The target was a DUF47 family protein from Archaea, with the sequence: MVVFLSRYLNPPSEADVELFEKMLRNVGVEEFLDAARSAADSVSARLREGDVKRAAEYVFDMVVQSVIVNQLEAPRKVIDLLKKRGEKLKGLLDSPVFKVSDKLLESFEKGDVKLFADAMSGIENEVLGKISLDIRFSIVNDIYCAFYKYTQ

The starting binder was a 70-residue minibinder, with the sequence: MSAEEIERRFEEGFQEFLALFRALLERMIEAVEETGRPPLPEFRAAFFVLFRLLRKLQREYRRWRRRLRR

Computed backbone of the complex, before any changes:
Amino acid sequence: MVVFLSRYLNPPSEADVELFEKMLRNVGVEEFLDAARSAADSVSARLREGDVKRAAEYVFDMVVQSVIVNQLEAPRKVIDLLKKRGEKLKGLLDSPVFKVSDKLLESFEKGDVKLFADAMSGIENEVLGKISLDIRFSIVNDIYCAFYKYTQ
Amino acid sequence: MSAEEIERRFEEGFQEFLALFRALLERMIEAVEETGRPPLPEFRAAFFVLFRLLRKLQREYRRWRRRLRR
Repeated sequence: MVVFLSRYLNPPSEADVELFEKMLRNVGVEEFLDAARSAADSVSARLREGDVKRAAEYVFDMVVQSVIVNQLEAPRKVIDLLKKRGEKLKGLLDSPVFKVSDKLLESFEKGDVKLFADAMSGIENEVLGKISLDIRFSIVNDIYCAFYKYTQ
Repeated sequence: MSAEEIERRFEEGFQEFLALFRALLERMIEAVEETGRPPLPEFRAAFFVLFRLLRKLQREYRRWRRRLRR
């Protein structure tokens, strides 16, 4: 099983890699919850620094890395924790990149082609134009292949 | 042909494949809405063709980028 973090929008830190590896491994419940809380804390820290863009990009990279290995529970837990923190994270939850990440995850959870098409349209509009061509190739290939492979 | 022009052609190729993926998804959605059933096998074949061609385009792009570094 290959674990990749933030290679799409942001290079990961060693701490980020460690957190995502814990979340993507099928570890015990307490370790899973601790990793999910740590990931949510990392997003919150970026928001306290006033960097909504980097916080949303972290969430996007987390979701994409997770769906390409068919792990949906970890990113869902992190997003749910972020939503519970609500008003303090208002800029994040309203961010188009955050919204498209959540929709992409939901499309995989439901196997819903219509939701997937909507999420991909959002990615085209909010993400693809701001990154290198090689990364655009990778995002599109990896996401489409994973959706077909794991939900269709 | 200049490096900039070659890069633009790869970007155009990427956009063409993206449009083909969108069109295929639209056809798939229409079929599911009409029949209430999962997509037919021909959609699978179309997806496989697009995956293979897009990966080939990316490999050619990466090969060309490596030659620029030398």

The site was a largely helical surface running from the target's Val113 to Gln152, with hydrophobic residues such as Phe137, Val140 and Tyr144 beside charged ones such as Glu124 and Asp134. The binder laid two helices across it. Residues numbered above 70 belong to the target, and the rest to the binder unless stated otherwise. All structures and outcomes here came from a prediction model rather than measurement, and real binding may differ.

The first variant combined Phe21His, Leu25Val, Leu54Met and Gln58Ile. Phe21 had rested on Val140 and Tyr144, Leu25 on Phe116, Ala117 and Tyr144, and Leu54 on Phe137, Val140 and Asn141, while Gln58 hydrogen-bonded to Asp134 and Ser138. The variant ranked far worse than the start, and the model could not place it reliably. Lost packing and lost hydrogen bonds may both have contributed.

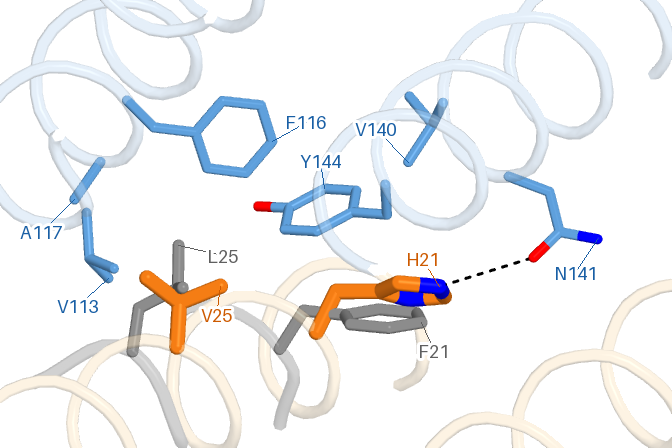
Leu25Val and Phe21His near target Phe116, Val140 and Tyr144, with old side chains gray, new ones orange and target residues blue. Only one of the repeated predictions is pictured each time, with dashes for its possible hydrogen bonds; the text counts only contacts that most of the models share.

Leu54Asn and Gln58His altered two of the same positions, those facing the target from Asp134 to Asn141. By the model, this variant was more likely to bind, and it became the best design so far. Asn54 gave up Val140 but hydrogen-bonded to Asn141, while His58 kept the bonds to Asp134 and lay against Phe137 and Ser138. Polar side chains seemed to suit this partly polar stretch, although the credit could not be divided.

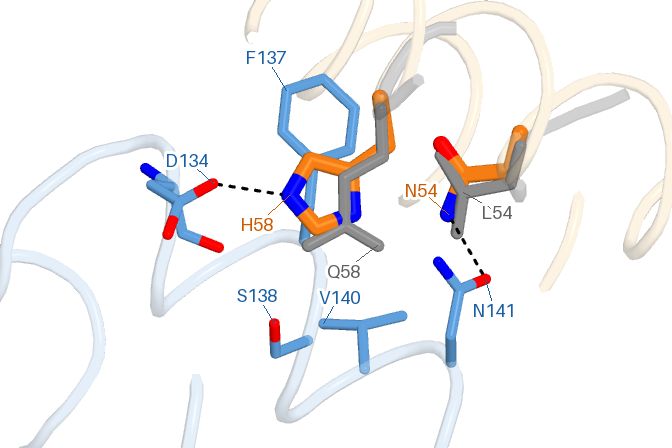
Gln58His and Leu54Asn beside target Asp134, Phe137 and Asn141.

Phe48Pro and Asn54Glu replaced a ring touching Tyr148 and the new partner of Asn141. The pair was predicted to be severely damaging, leaving no dependable binding arrangement. Proline tends to break a helix, and glutamate would put a charge beside Phe137, so either could have been responsible.

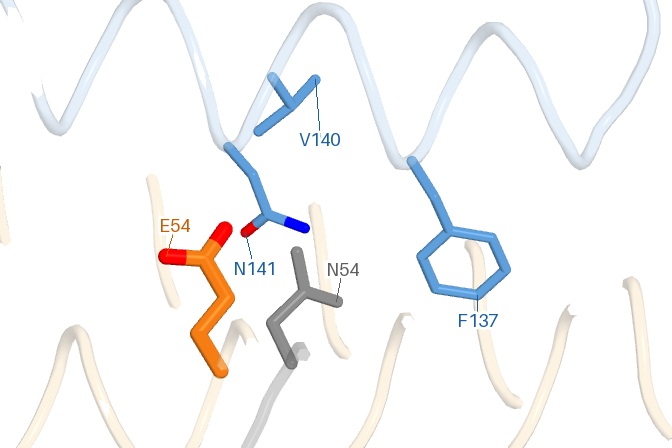
Asn54Glu near target Phe137, Val140 and Asn141, overlaid on the earlier pose.

Phe14Gln changed a first-helix residue nestled among Leu128, Leu133, Arg136, Phe137 and Val140. The modelled interaction became much weaker, and the binder's position was uncertain. The ring probably anchored the helix in a mostly hydrophobic pocket that a polar amide filled poorly.

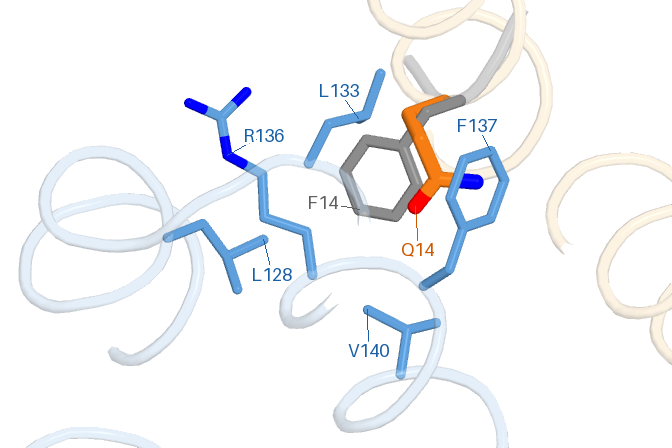
Phe14Gln among target Leu128, Leu133, Phe137 and Val140, overlaid on the earlier pose.

Asn54Val exchanged the amide that touched Phe137 and bonded to Asn141 for a small, branched hydrophobe. This swap was expected to hurt. Valine still met Asn141, but without the hydrogen bond or the Phe137 contact, suggesting that asparagine's polarity and shape were useful here.

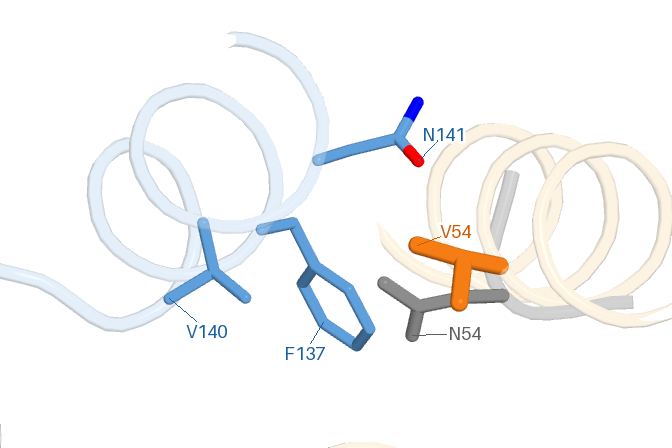
Asn54Val beside target Phe137, Val140 and Asn141.

In Phe51Ile, the outgoing ring had been lying against Asn141 and Cys145. The swap was predicted to be advantageous and was carried forward with Asn54 and His58. Ile51 retained Cys145, and the binder's Arg55 now reached Asn141. A smaller side chain may have let its neighbors settle more closely on the target.

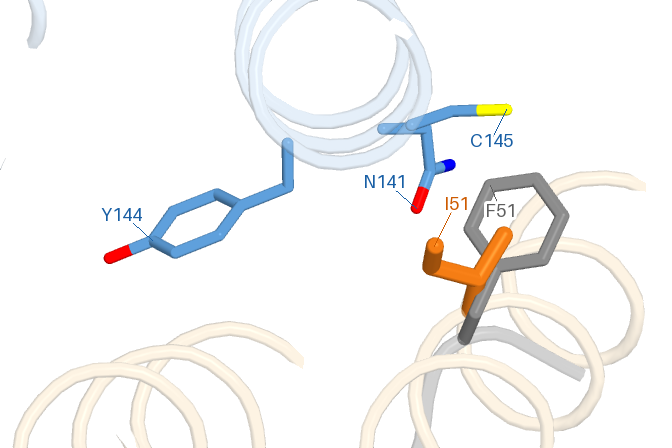
Phe51Ile near target Asn141, Tyr144 and Cys145.

Leu25Tyr and Ile51Trp put large aromatics where leucine had touched Phe116, Ala117 and Tyr144, and isoleucine Cys145. The variant ranked far below the best design so far. Tyr25 hydrogen-bonded to the target backbone at Tyr144 and Tyr148, and Trp51 reached Asn141, but the binder shifted, separating Phe21 from Val140, Met28 from Val113 and Asn54 from Phe137. The added bulk probably did not fit the original arrangement.

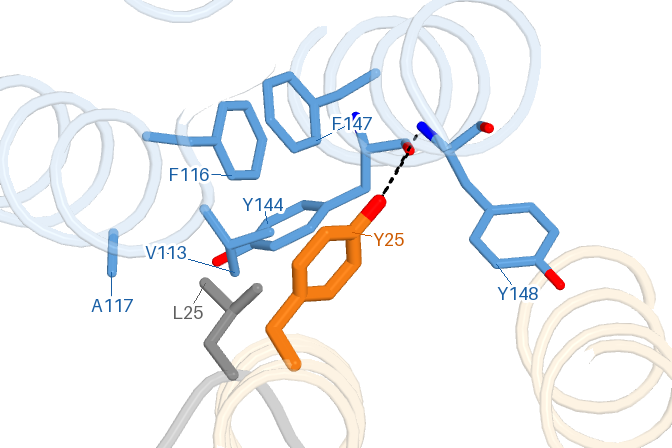
Leu25Tyr among target Phe116, Tyr144, Phe147 and Tyr148.

Ile29Val shortened a side chain resting on Val113 and Lys114. The ranking stayed about the same, and the swap was not kept. Valine reached both residues, so the extra carbon appeared dispensable at this end of the site.

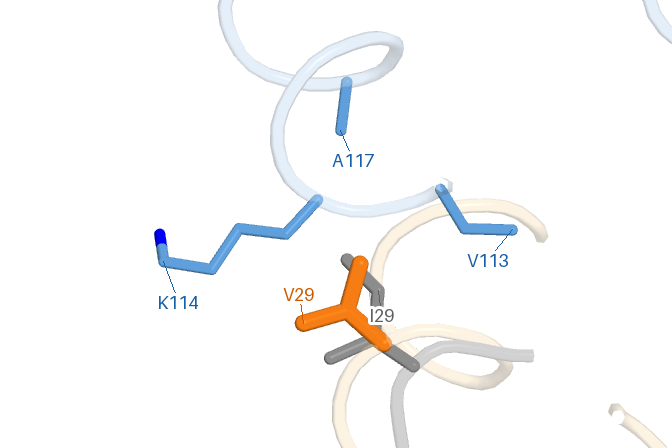
Ile29Val beside target Val113, Lys114 and Ala117.

Ile6Thr, Phe47Leu, Leu57Ala and Arg65Leu came together. Phe47 had touched Tyr144 and Tyr148, and Leu57 had touched Phe137, while Ile6 and Arg65 made no lasting contact with the target. The modelled interaction grew stronger, and all four swaps entered the best design so far. The smaller Leu47 and Ala57 kept their predecessors' partners. Elsewhere, Leu18 reached Leu128, Arg44 hydrogen-bonded to Tyr148 and Arg55 met Cys145. Trimming the second helix may have allowed a closer fit, but no single swap could be credited.

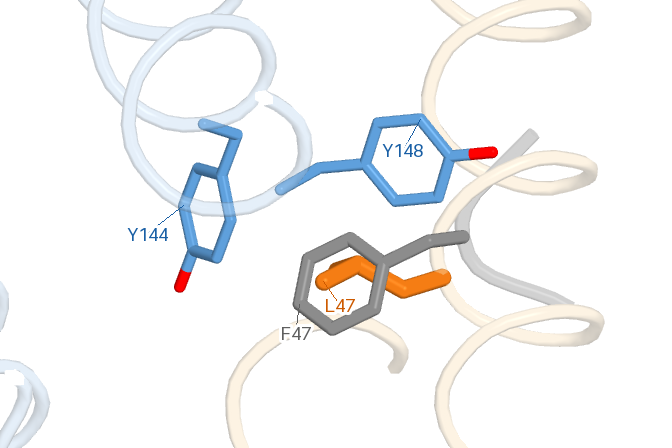
Phe47Leu against target Tyr144 and Tyr148.

Phe21Tyr added a hydroxyl to the ring lying on Val140 and Tyr144. It was predicted to be tolerated, with no clear gain, and phenylalanine stayed. Tyrosine made the same contacts, presumably because the ring did the packing in both cases.

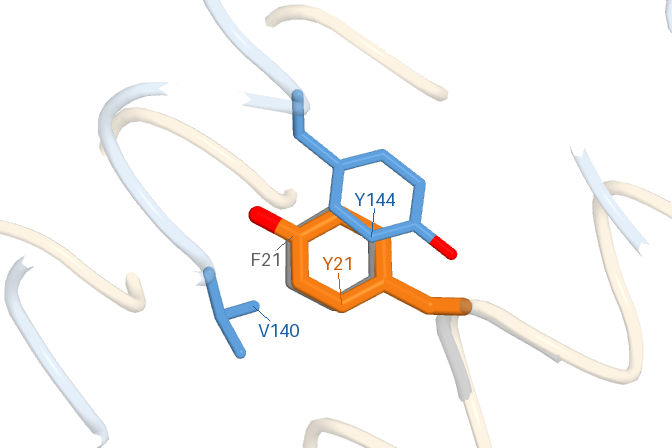
Phe21Tyr against target Val140 and Tyr144.

Tyr61Arg replaced a ring that covered Leu133, Asp134 and Phe137. The model judged the variant far less likely to bind and found no convincing placement for it. Although arginine might have paired with Asp134, the position apparently depended on a broad surface against its hydrophobic neighbors.

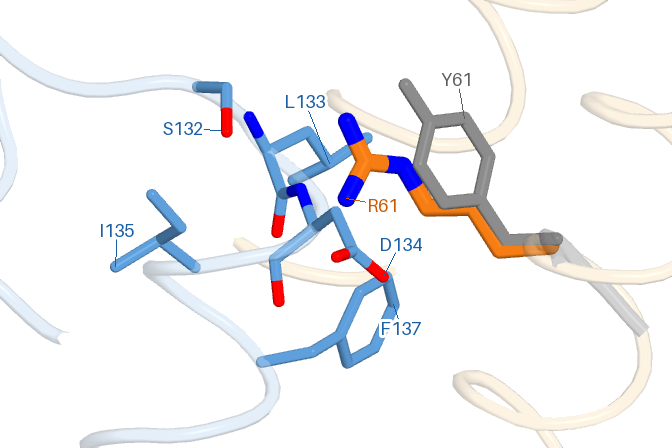
Tyr61Arg near target Leu133, Asp134 and Phe137, overlaid on the earlier pose.

Ile29Val returned alongside Phe48Lys, altering the contacts with Val113 and Lys114 and with Tyr148, respectively. The prediction was essentially unchanged, and neither swap was retained. Val29 kept its partners, Lys48 still lay against Tyr148, and Leu25 gained Met120. Lysine's carbon chain could probably stand in for the ring.

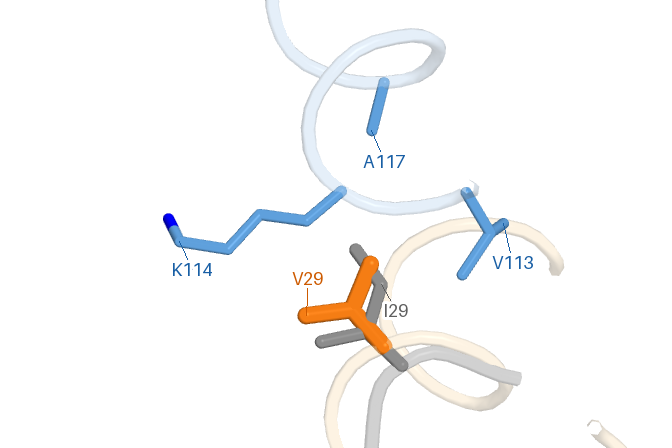
Ile29Val near target Val113, Lys114 and Ala117.

Arg22Glu reversed the charge of a residue that formed a salt bridge with Glu124. It was expected to hurt badly, and the model no longer settled on a binding position. An attraction had probably become a repulsion between two acidic side chains.

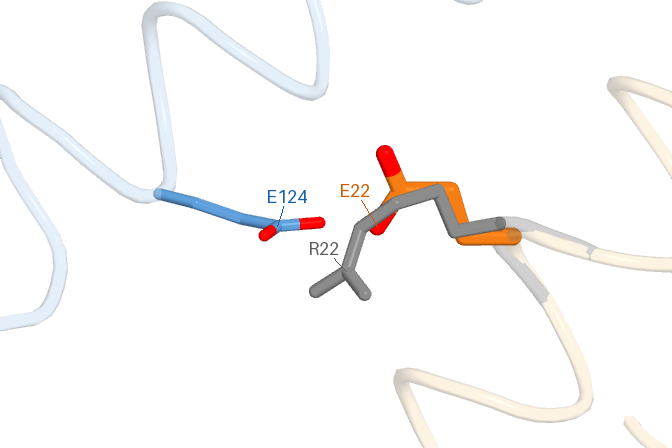
Arg22Glu facing target Glu124, overlaid on the earlier pose.

Another variant carried Glu7Phe, Phe14Lys, Arg44Lys and Arg55Phe. Glu7 had only grazed Leu133, Phe14 filled the pocket around Leu128 and Phe137, Arg44 hydrogen-bonded to Tyr148 and the Gln152 backbone, and Arg55 lay on Asn141 and Cys145. The result ranked far worse, without a trustworthy structure for the complex. Given the earlier Phe14Gln result, a charge in that pocket was a plausible cause, though the other swaps may have contributed.

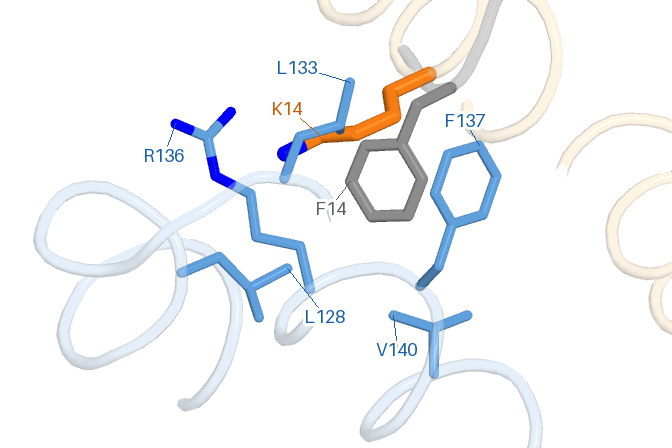
Phe14Lys among target Leu128, Leu133, Arg136 and Phe137, overlaid on the earlier pose.

His58Lys and Arg62Lys changed two partners of Asp134. His58 had hydrogen-bonded to its side chain and backbone, while Arg62 formed a salt bridge with it and a hydrogen bond with Ser138. The predicted interaction weakened sharply. Lys58 bonded to Ser138 instead, Lys62 touched Asp134 without a salt bridge, and Tyr148 lost its bond to Arg44 and its packing with Phe48 and Ile51. Positive charge alone seemed insufficient near Asp134, where the geometry of the donors probably mattered.

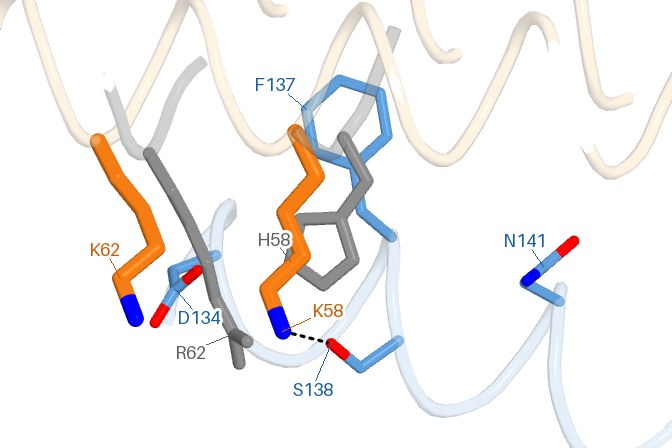
His58Lys and Arg62Lys around target Asp134, Phe137 and Ser138.

Ile51Phe and Asn54Phe introduced rings where isoleucine now touched Tyr144, Cys145 and Tyr148, and asparagine bonded to Asn141. By the model, binding became less likely. Phe54 reached Val140 but could not form the hydrogen bond, Phe51 missed Tyr148, and Arg44 left Gln152. The binder's Arg62 also came near a like charge, the target's Arg7. The result agreed with the earlier preferences for Ile51 and Asn54.

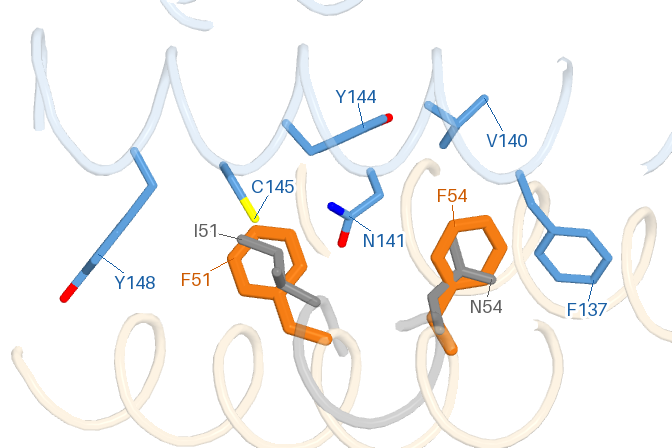
Ile51Phe and Asn54Phe near target Phe137, Asn141, Tyr144 and Cys145.

Glu11Phe, Phe21Ile, Ile29Leu and Glu33Met all lay on the first helix. Glu11 had formed a salt bridge with Arg136, Phe21 covered Val140 and Tyr144, Ile29 touched Val113 and Lys114, and Glu33 merely brushed Lys114. Together they were predicted to be highly damaging. Leu29 kept its partners and Met33 had no stable one, while Phe11 lost the salt bridge and Ile21 lost Val140. Those two losses were the likeliest causes, although neither was tested alone.

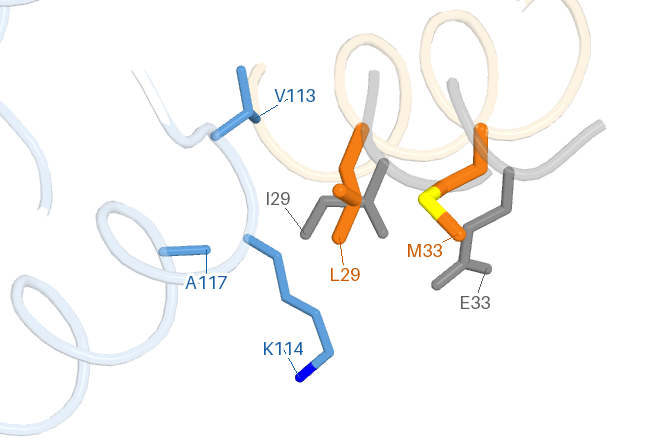
Ile29Leu and Glu33Met near target Val113, Lys114 and Ala117.

Leu25Asp placed an acid where leucine had rested on Phe116, Ala117 and Tyr144. The variant ranked worse. Asp25 hydrogen-bonded to Tyr144 and Tyr148 but lost Phe116, and Met28 left Val113. The new bonds probably did not repay the cost of putting a charge in a hydrophobic patch.

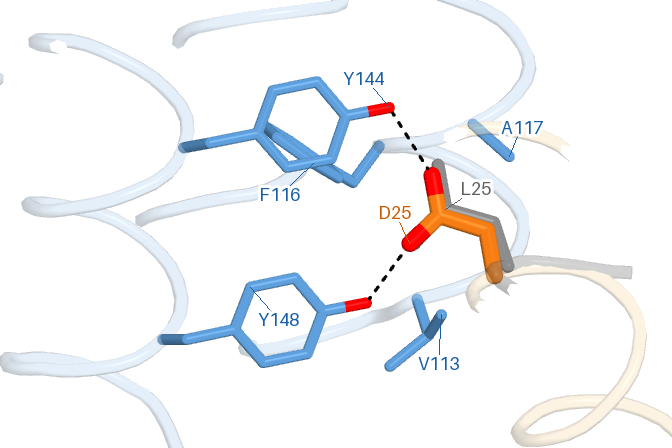
Leu25Asp among target Phe116, Ala117, Tyr144 and Tyr148.

The best design overall carried Ile6Thr, Phe47Leu, Phe51Ile, Leu54Asn, Leu57Ala, Gln58His and Arg65Leu. It ranked far above the start, and its interface was predicted with confidence. Its sequence was: MSAEETERRFEEGFQEFLALFRALLERMIEAVEETGRPPLPEFRAALFVLIRLNRKAHREYRRWLRRLRR

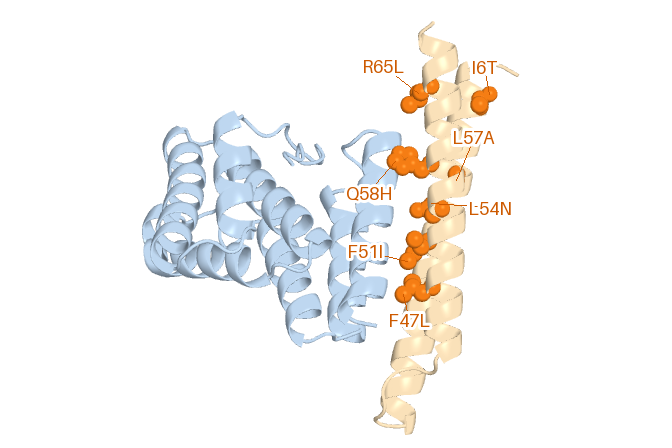
The final complex, with the target pale blue, the binder pale orange and side chains that differ from the start as orange spheres.

On the first helix, the predictions favored Phe14 in the pocket formed by Leu128, Leu133, Phe137 and Val140, an aromatic ring at position 21 over Val140 and Tyr144, and leucine at 25 against Phe116. They also favored a positive residue at 22 opposite Glu124 and, less certainly, an acid at 11 opposite Arg136. On the second helix, they favored moderate hydrophobes at 47 and 51 along Tyr144 and Tyr148, asparagine at 54 for Asn141, His58 and Arg62 for Asp134, and Tyr61 over Leu133 and Phe137. Positions 29 and 48 were more forgiving, accepting valine and lysine, respectively.

The predictions disfavored polar or charged replacements for Phe14, Leu25 and Tyr61, an acid facing Glu124, large rings at 51, and lysines at 58 and 62 together. New hydrogen bonds did not make up for disturbed packing. In the model, this target was best served by side chains sized to its hydrophobic patches, with polar groups placed where a partner was already within reach.